# A minibinder on the helical face of thymidylate kinase

The binder covered a largely helical, leucine- and isoleucine-rich surface of thymidylate kinase from Prochlorococcus marinus, with polar residues scattered around its edges.

Target sequence: MKGKFIVIEGIDGCGKTTQIDELSKWLPNSGLIKKGSKLITTREPGGSLLGKKLRGLILDNNKNNKPSSLAELLLYSADRAEHVSKIISPALNNNDWVISDRFSDSTLAYQGYGRNINLEIIKNIESIVCQGASPDLTFFLEISPEESIFRRKNEIPDRIESEGIRFLEKVNEGFKLIAKQKNWKVISASQNIQTISNQIKETLLNNFSNNK

Starting binder, 70 residues long: MKRGQKIRLDKPPEEVLAGFHQIAEILLDPDGPDDFELDFDALGIDDPEDREEVLQFIREMRAKLRRQSQ

Here is the predicted structure of the unmutated complex.
């Protein structure tokens, strides 16, 4: 039985970290993970050794270090190529489960819909750097751009988070289109933490239970 | 067509993937040669201004990583 690759997507402030923490506590004892297999939690950028070193530099909100849209795309894609090669694919080939905070479709949403890089170019690059790794299920934690900004109002933003509401609107509309095209599980992130967590758990049980 | 939209999609997938791994290798070796080259042809990037912007940004990132390792 191969391991499952689960991805959580959404604009900044939608609660992905909180939900991944909830899943990491529950999933190992849920009966879904085969005896002898592990759960690996990770994120993009910053899941690989390269990604950990580069995450702060990529997201640095110093105006003198802002990359061009092309440089930004290339760096995220290189991070993903390493992340898949060193972390995701080895874990899945070892029958482990992987939960990732963001994956390839974040690049389509942020660099494609948000930065207006040609979508066909991004899809072509991403089909290559993913190296055959494909999520078994993606959750879209949906909130409005206004709620995202409100939840983050008291935080020091990174470079991506410091973009204005028009950028977030484009990214959010991008996520909605991707979610529809790929039949992602869409969950309102306006609900309380436990309600969101229960919906994620129920979806995983319904999709991956041996009784099904 | 905007910049970043002039990327050619005509290279074999294995060459493109190697190009992205090359970016990672250069960044993981911040003390390596400053005259590194990227395989921009494999990445489908022909515009000299695009190439120089990418190179300059990578040099700046390597310089920051170099200082962190001291």
């Amino acid at each position: 039985m191969k391991g499952k690759f689960i991805v959580i997507e959404g604009i900044d402030g939608c609660g992905k970290t909180t939900q991944i923490d909830e899943l990491s506590k529950w999933l190992p004892n849920s009966g879904l993970i085969k005896k002898g297999s592990k759960l690996i939690t990770t994120r993009e950028p910053g899941g690989s050794l390269l990604g950990k070193k580069l995450r702060g530099l990529i997201l640095d909100n110093n105006k003198n270090n802002k990359p061009s849209s092309l440089a930004e795309l290339l760096l995220y894609s290189a991070d993903r190529a390493e992340h898949v090669s060193k972390i995701i694919s080895p874990a899945l080939n070892n029958n482990d489960w992987v939960i990732s905070d963001r994956f390839s479709d974040s690049t389509l949403a942020y660099q494609g819909y948000g930065r207006n890089i040609n979508l066909e170019i991004i899809k072509n690059i991403e089909s290559i750097v993913c190296q055959g790794a494909s999520p078994d299920l993606t959750f879209f934690l949906e909130i409005s751009p206004e709620e995202s900004i409100f939840r983050r109002k008291n935080e020091i933003p990174d470079r991506i988070e410091s973009e204005g509401i028009r950028f977030l609107e484009k990214v959010n509309e991008g996520f909605k289109l991707i979610a529809k095209q790929k039949n992602w599980k869409v969950i309102s992130a306006s609900q309380n933490i436990q309600t969101i967590s229960n919906q994620i758990k129920e979806t995983l049980l319904n999709n991956f239970s041996n009784n099904k | 067509m905007k910049r970043g939209q002039k990327i050619r999609l005509d290279k074999p997938p294995e060459e493109v993937l190697a190009g992205f791994h090359q970016i990672a290798e250069i960044l993981l070796d911040p003390d390596g040669p400053d005259d590194f080259e990227l395989d921009f042809d494999a990445l489908g990037i022909d515009d000299p201004e695009d190439r120089e912007e990418v190179l300059q940004f990578i040099r700046e990132m390597r310089a920051k990583l170099r200082r962190q390792s001291q």

The binder met this surface with two helices and some loop residues. Its N-terminal loop lay near target I121, its first helix reached from target I128 past A78 to L50, and its second helix ran from target L70 toward L57.

All the binding verdicts here were calculated from predicted structures, with nothing measured. Each variant was built on the template, meaning the best design up to that point, and compared with it.

## The helix contacts and the N-terminal loop

We began with L28A+F57W, and predicted affinity decreased sharply. In the template, binder L28 had touched target L50, while binder F57 had rested against target N65, P67, A71 and L75. The variant could not be placed reliably on the target. Shortening the leucine may have removed useful packing, or the larger ring may have been crowded, but the pair did not tell us which.

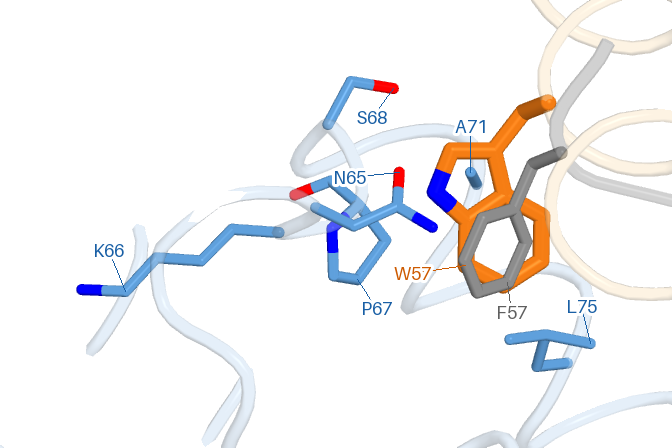
Binder F57W near target N65, P67, A71 and L75, with the old side chain in gray, the new one in orange and target residues in blue. Only one of the repeated predictions is pictured each time, with dashes for its possible hydrogen bonds; some don't hold up in repeat predictions, and the text doesn't count them.

Next came P13W, in the first helix, and the calculation strongly disfavored it. The proline had lain against target I128, and with tryptophan no dependable binding mode emerged. A compact, rigid ring may have suited this spot better than a broad indole.

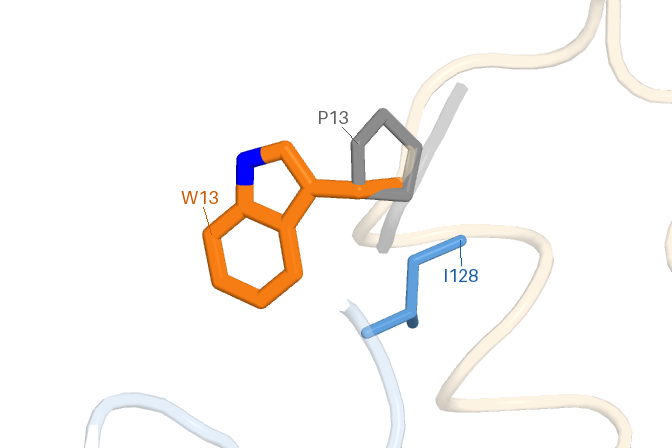
Binder P13W beside target I128.

G4N+L65N scored below the template. Binder G4 had only grazed target L70 and I121, and asparagine there held no consistent contact. In the second helix, the binder's new N65 still touched target L57, but offered a polar amide where leucine had offered hydrocarbon. That mismatch was a plausible cost, as was losing glycine's flexibility in the loop.

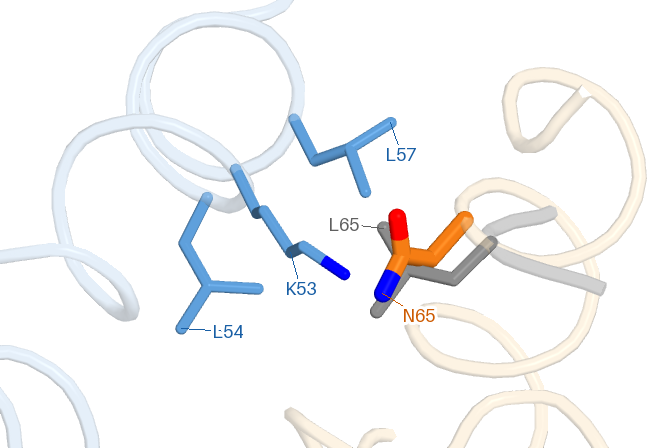
Binder L65N with target K53, L54 and L57.

With I7W+E53S, the model judged binding less likely. The tryptophan kept the isoleucine's contacts with target L70 and I121 and added L73, L74 and I125, while binder position 53 only brushed target S68 before and after. Meanwhile binder L9 shifted from target I121 to I125, and binder P13 lost target I128. The bulky ring may have displaced its neighbors, although the serine's share was unknown. A wider reach had not made a better predicted interface.

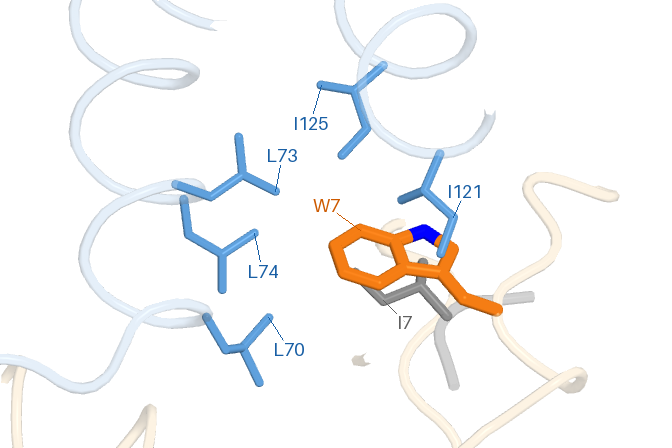
Binder I7W among target L70, L73, L74, I121 and I125.

Back in the first helix, P13Y brought a large predicted loss. Like tryptophan, tyrosine left the model without a trustworthy complex in place of the one where proline met target I128. Together the two results suggested little room for an aromatic ring, or a backbone that depended on proline's constraint.

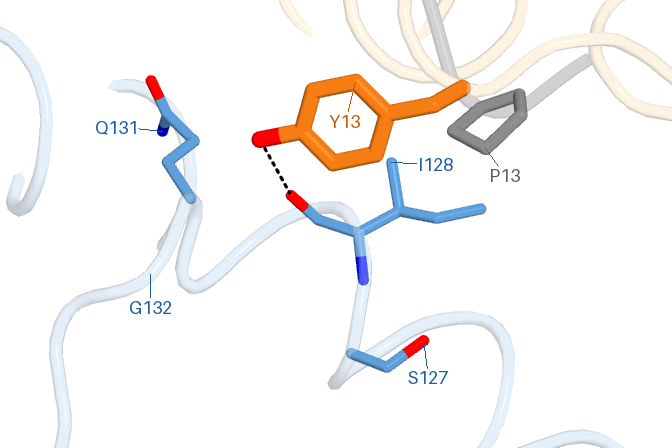
Binder P13Y near target S127, I128, Q131 and G132.

Predicted affinity decreased with Q5R, in the N-terminal loop. The glutamine had lain against target N118, whereas arginine found no lasting partner. A neutral amide perhaps matched this asparagine-bearing target loop better than a long, charged side chain.

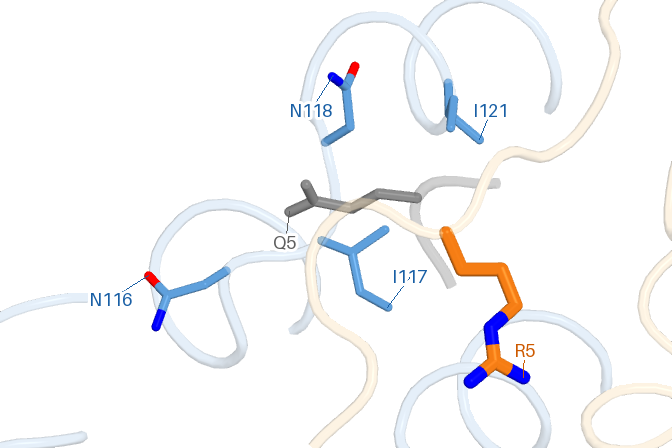
Binder Q5R near target N116, I117, N118 and I121.

## The surface around target L74 and A78

The mutation I23V removed a single methylene group from the first helix, and the variant scored far below the template. Valine touched target A78 just as isoleucine had. New contacts even appeared, from binder L27 to target L50, binder L28 to target L49, and binder L65 to target L54. These changes did not explain so large a drop.

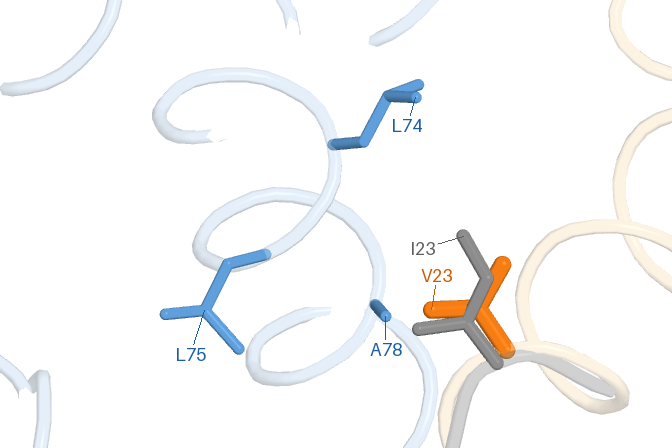
Binder I23V with target L74, L75 and A78.

In the second helix, V54W made binding much less likely, by the model. The small, branched valine had sat against target L70 and L74, and the variant had no well-defined placement. Tryptophan was probably too large to fit between the binder's helix and those leucines.

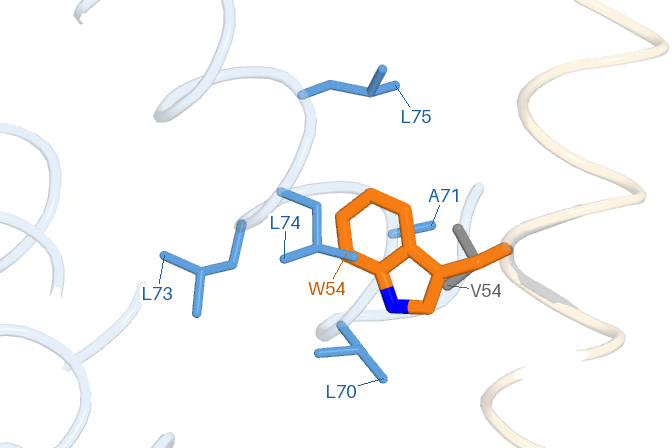
Binder V54W, laid onto the template's pose, near target L70, A71, L73, L74 and L75.

F20V went from large to small and was heavily disfavored by the calculation. Binder F20 had spanned target L74, S77, A78, I125 and V129, bridging two helical stretches of the target. With valine, the model could not settle on a complex. The likely reason was reach, since valine was hydrophobic but too short to fill the ring's space.

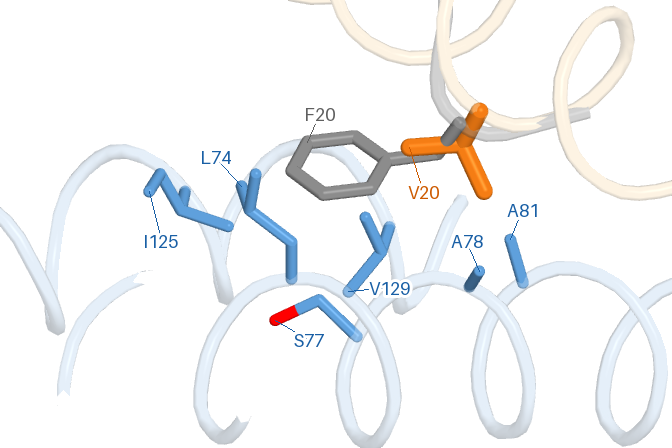
Binder F20V, laid onto the template's pose, among target L74, S77, A78, A81, I125 and V129.

## The surface near target I121, I128 and E82

For L9E, in the N-terminal loop, the predicted loss was large. Leucine had touched target I121 and N124, and glutamate kept only N124. Binder L27 picked up target L50 elsewhere. Losing the nonpolar contact with the isoleucine was a likely cause, and a negative charge near target E120 may have added to it.

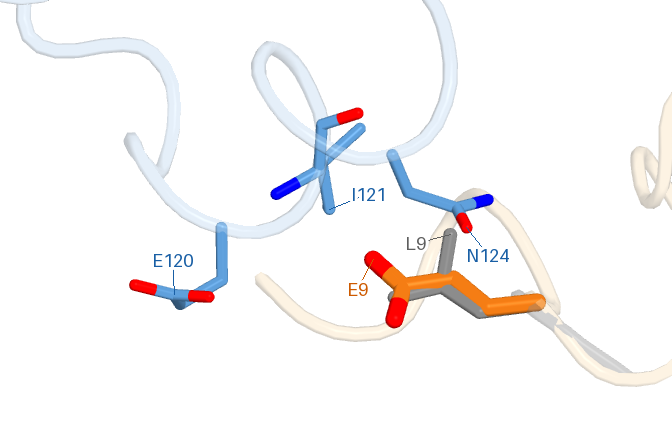
Binder L9E beside target E120, I121 and N124.

The pair H21F+A24L scored well below the template, by a wide margin. Binder H21 had touched target A81 and E82 and made a hydrogen bond to E82, and binder A24 had sat against that same glutamate. No reliable complex was predicted afterward. Phenylalanine could not supply the hydrogen bond, and leucine added nonpolar bulk beside a charged group, so either mutation could have been responsible.

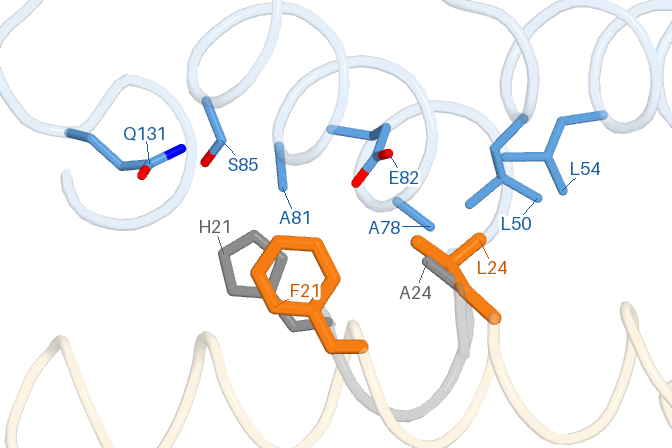
Binder H21F+A24L near target L50, L54, A78, A81, E82, S85 and Q131.

Returning to the loop, L9A sharply decreased predicted affinity. The template's leucine had reached target I121 and N124, but with alanine the binder's position became uncertain. Because alanine carried no charge, the glutamate result now looked like more than repulsion. Both mutations pointed to a need for a sizable hydrophobic side chain here.

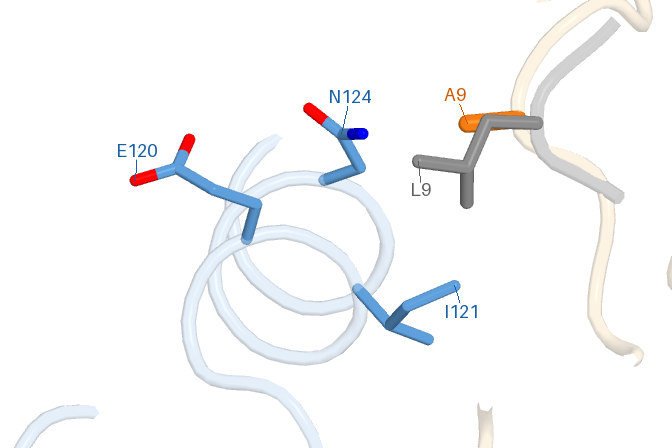
Binder L9A beside target E120, I121 and N124.

The calculation also strongly disfavored L17S. This first-helix leucine had leaned on target Q131, and the serine variant yielded no convincing complex. That modest contact hardly accounted for the size of the effect. A small polar residue may also have destabilized the binder's helix or its internal packing.

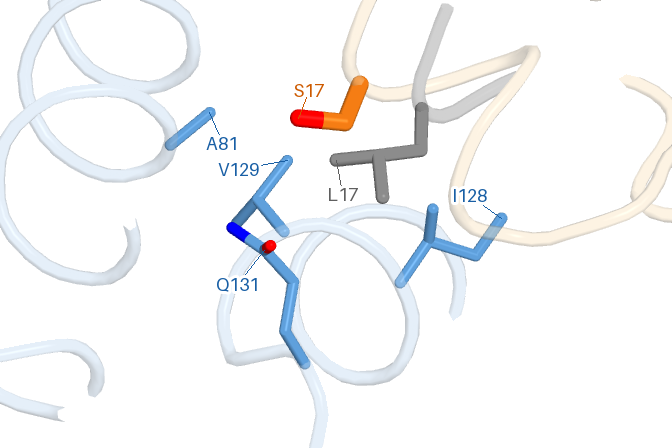
Binder L17S near target A81, I128, V129 and Q131.

## The second helix and target L57 and L75

With G19A+M61L, predicted affinity increased. Binder position 19, in the first helix, had no regular target contact as either glycine or alanine. Binder L61 kept methionine's contacts with target L57 and L75 but lost L54. In addition, binder L9 moved from target I121 to I125, and binder I45 lost target L74.

The contacts therefore offered no obvious explanation. Alanine generally stabilizes a helix relative to glycine, and leucine is less flexible than methionine, so the binder may have held its shape better. Neither mutation was tested alone, and both went forward in the new template.

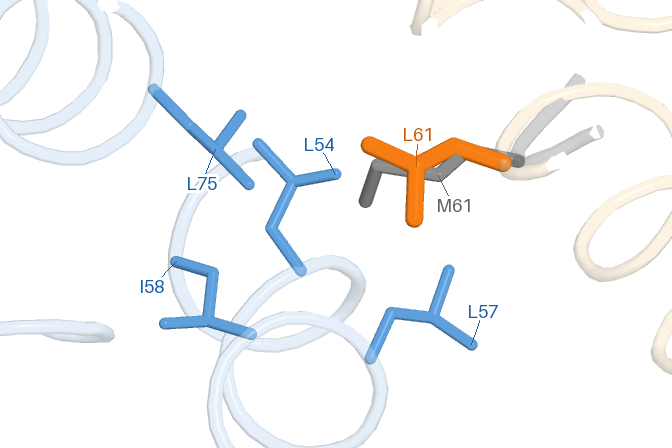
Binder M61L with target L54, L57, I58 and L75.

On that template, I45F+K64Y gave a large predicted loss. In the loop between the helices, binder F45 touched target L74 instead of L70, and binder V54 lost target L70 too. Binder Y64 kept the lysine's contact with target L57 but gave up target N65 and the salt bridge to target D60. Disturbed packing and the missing charge were both plausible causes.

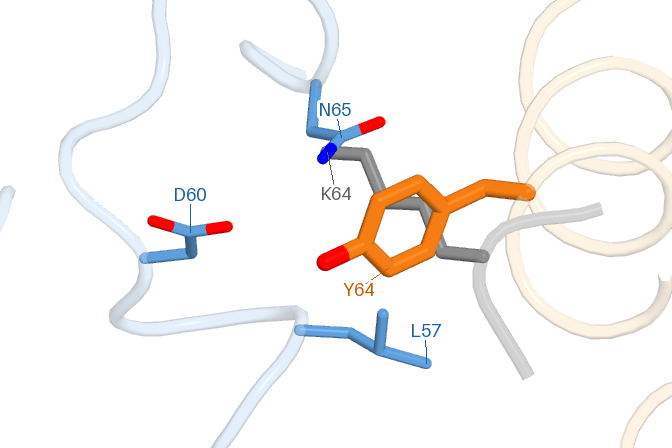
Binder K64Y near target L57, D60 and N65.

Then came I58F, in the second helix, which the calculation strongly favored. The isoleucine had made no consistent contact with the target, whereas phenylalanine reached target L74 and L75. Around it, binder V54 gained target A71, binder L61 regained target L54, and binder L9 returned from target I125 to I121.

Binder K64 lost its contact with target N65 and its salt bridge to target D60, so that bridge was not required for a predicted gain. The ring appeared to fill unused hydrophobic space and seat the helix more closely. I58F joined G19A+M61L in the template.

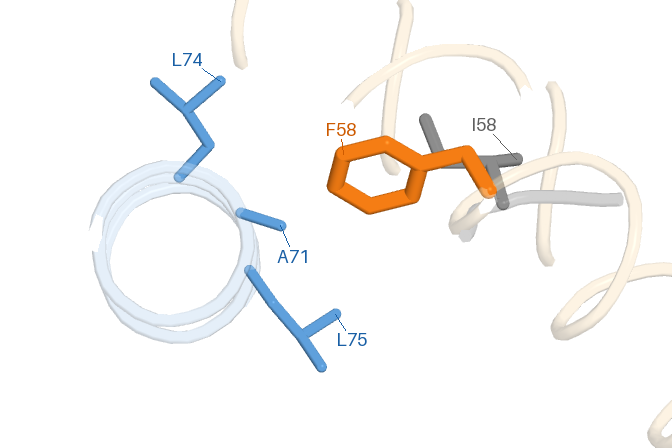
Binder I58F with target A71, L74 and L75.

L9A+F58N left the binder far less likely to bind, by the model. Binder L9 had covered target I121 and N124, binder F58 had covered target L74 and L75, and without them no credible arrangement was found. An amide seemed a poor partner for leucines, but L9A alone had already caused a large predicted loss on the starting design, so the asparagine's effect could not be separated.

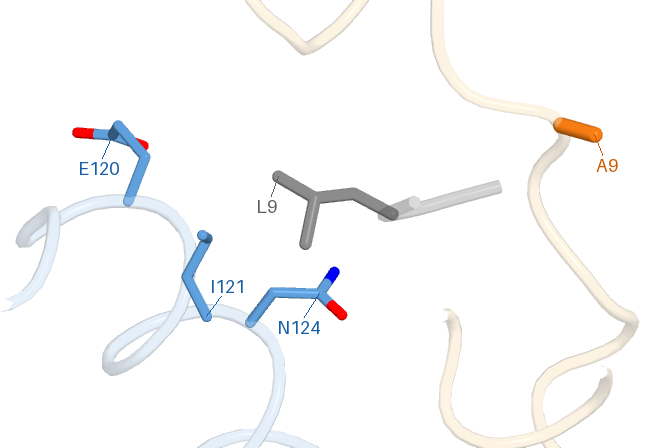
Binder L9A, laid onto the template's pose, near target E120, I121 and N124.

F58L, made by itself, scored far below the template. Leucine lost target L74 and only skimmed L75. Binder V54 lost target A71, binder E53 lost target S68, and binder L9 slid from target I121 to I125, although binder H21 and K64 gained contacts with target E82 and N65, respectively. Since both leucine and isoleucine fell short here, hydrophobicity alone seemed insufficient, and the ring's length and flat shape probably mattered.

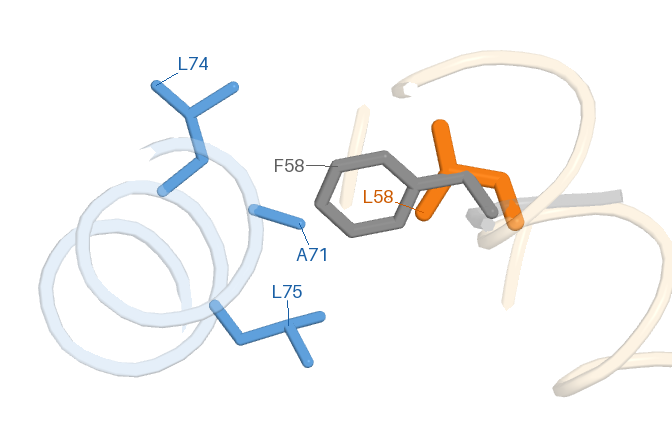
Binder F58L with target A71, L74 and L75.

## The interface as a whole

The best design carried G19A+I58F+M61L. It showed a large predicted gain over the start, and its interface was modelled with confidence.

Final binder: MKRGQKIRLDKPPEEVLAAFHQIAEILLDPDGPDDFELDFDALGIDDPEDREEVLQFFRELRAKLRRQSQ

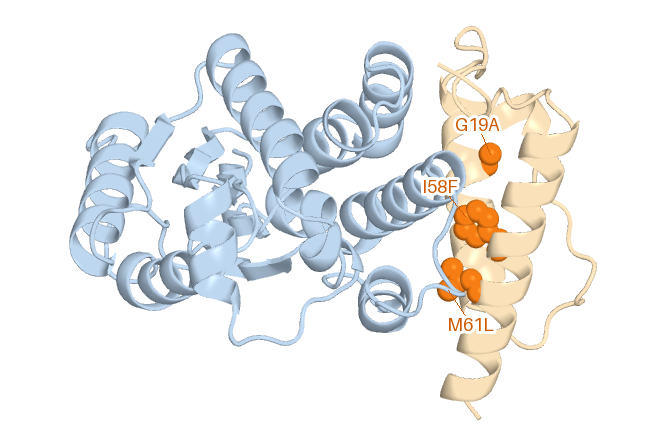
The final complex, with the target in pale blue, the binder in pale orange and the side chains that differ from the start as orange spheres.

For this target, the predictions favored a hydrophobic center around target L74, L75 and A78, covered by phenylalanines at binder positions 20 and 58. Beside them, they preferred a compact valine at binder 54 against target L70 and L74, and isoleucine over valine at binder 23. Toward target I121, I128 and Q131, they favored leucine at binder 9, proline at 13 and leucine at 17.

Along the polar edge, the calculation preferred glutamine to arginine at binder 5, which in the final model made a hydrogen bond to the backbone of target N116. The favored design also kept hydrogen bonds from binder H21 to target E82 and from binder K64 to target N65. Evidence for those two came only from paired mutations, as did the support for binder A19 and L61.

The predictions argued against shortening the hydrophobic side chains at binder 9, 17, 20, 23 and 58, against charge at 9, and against large aromatics at 13 or 54. Added bulk was clearly favored at binder 58, where a side chain had stopped short of the target's leucines and a phenylalanine could reach them.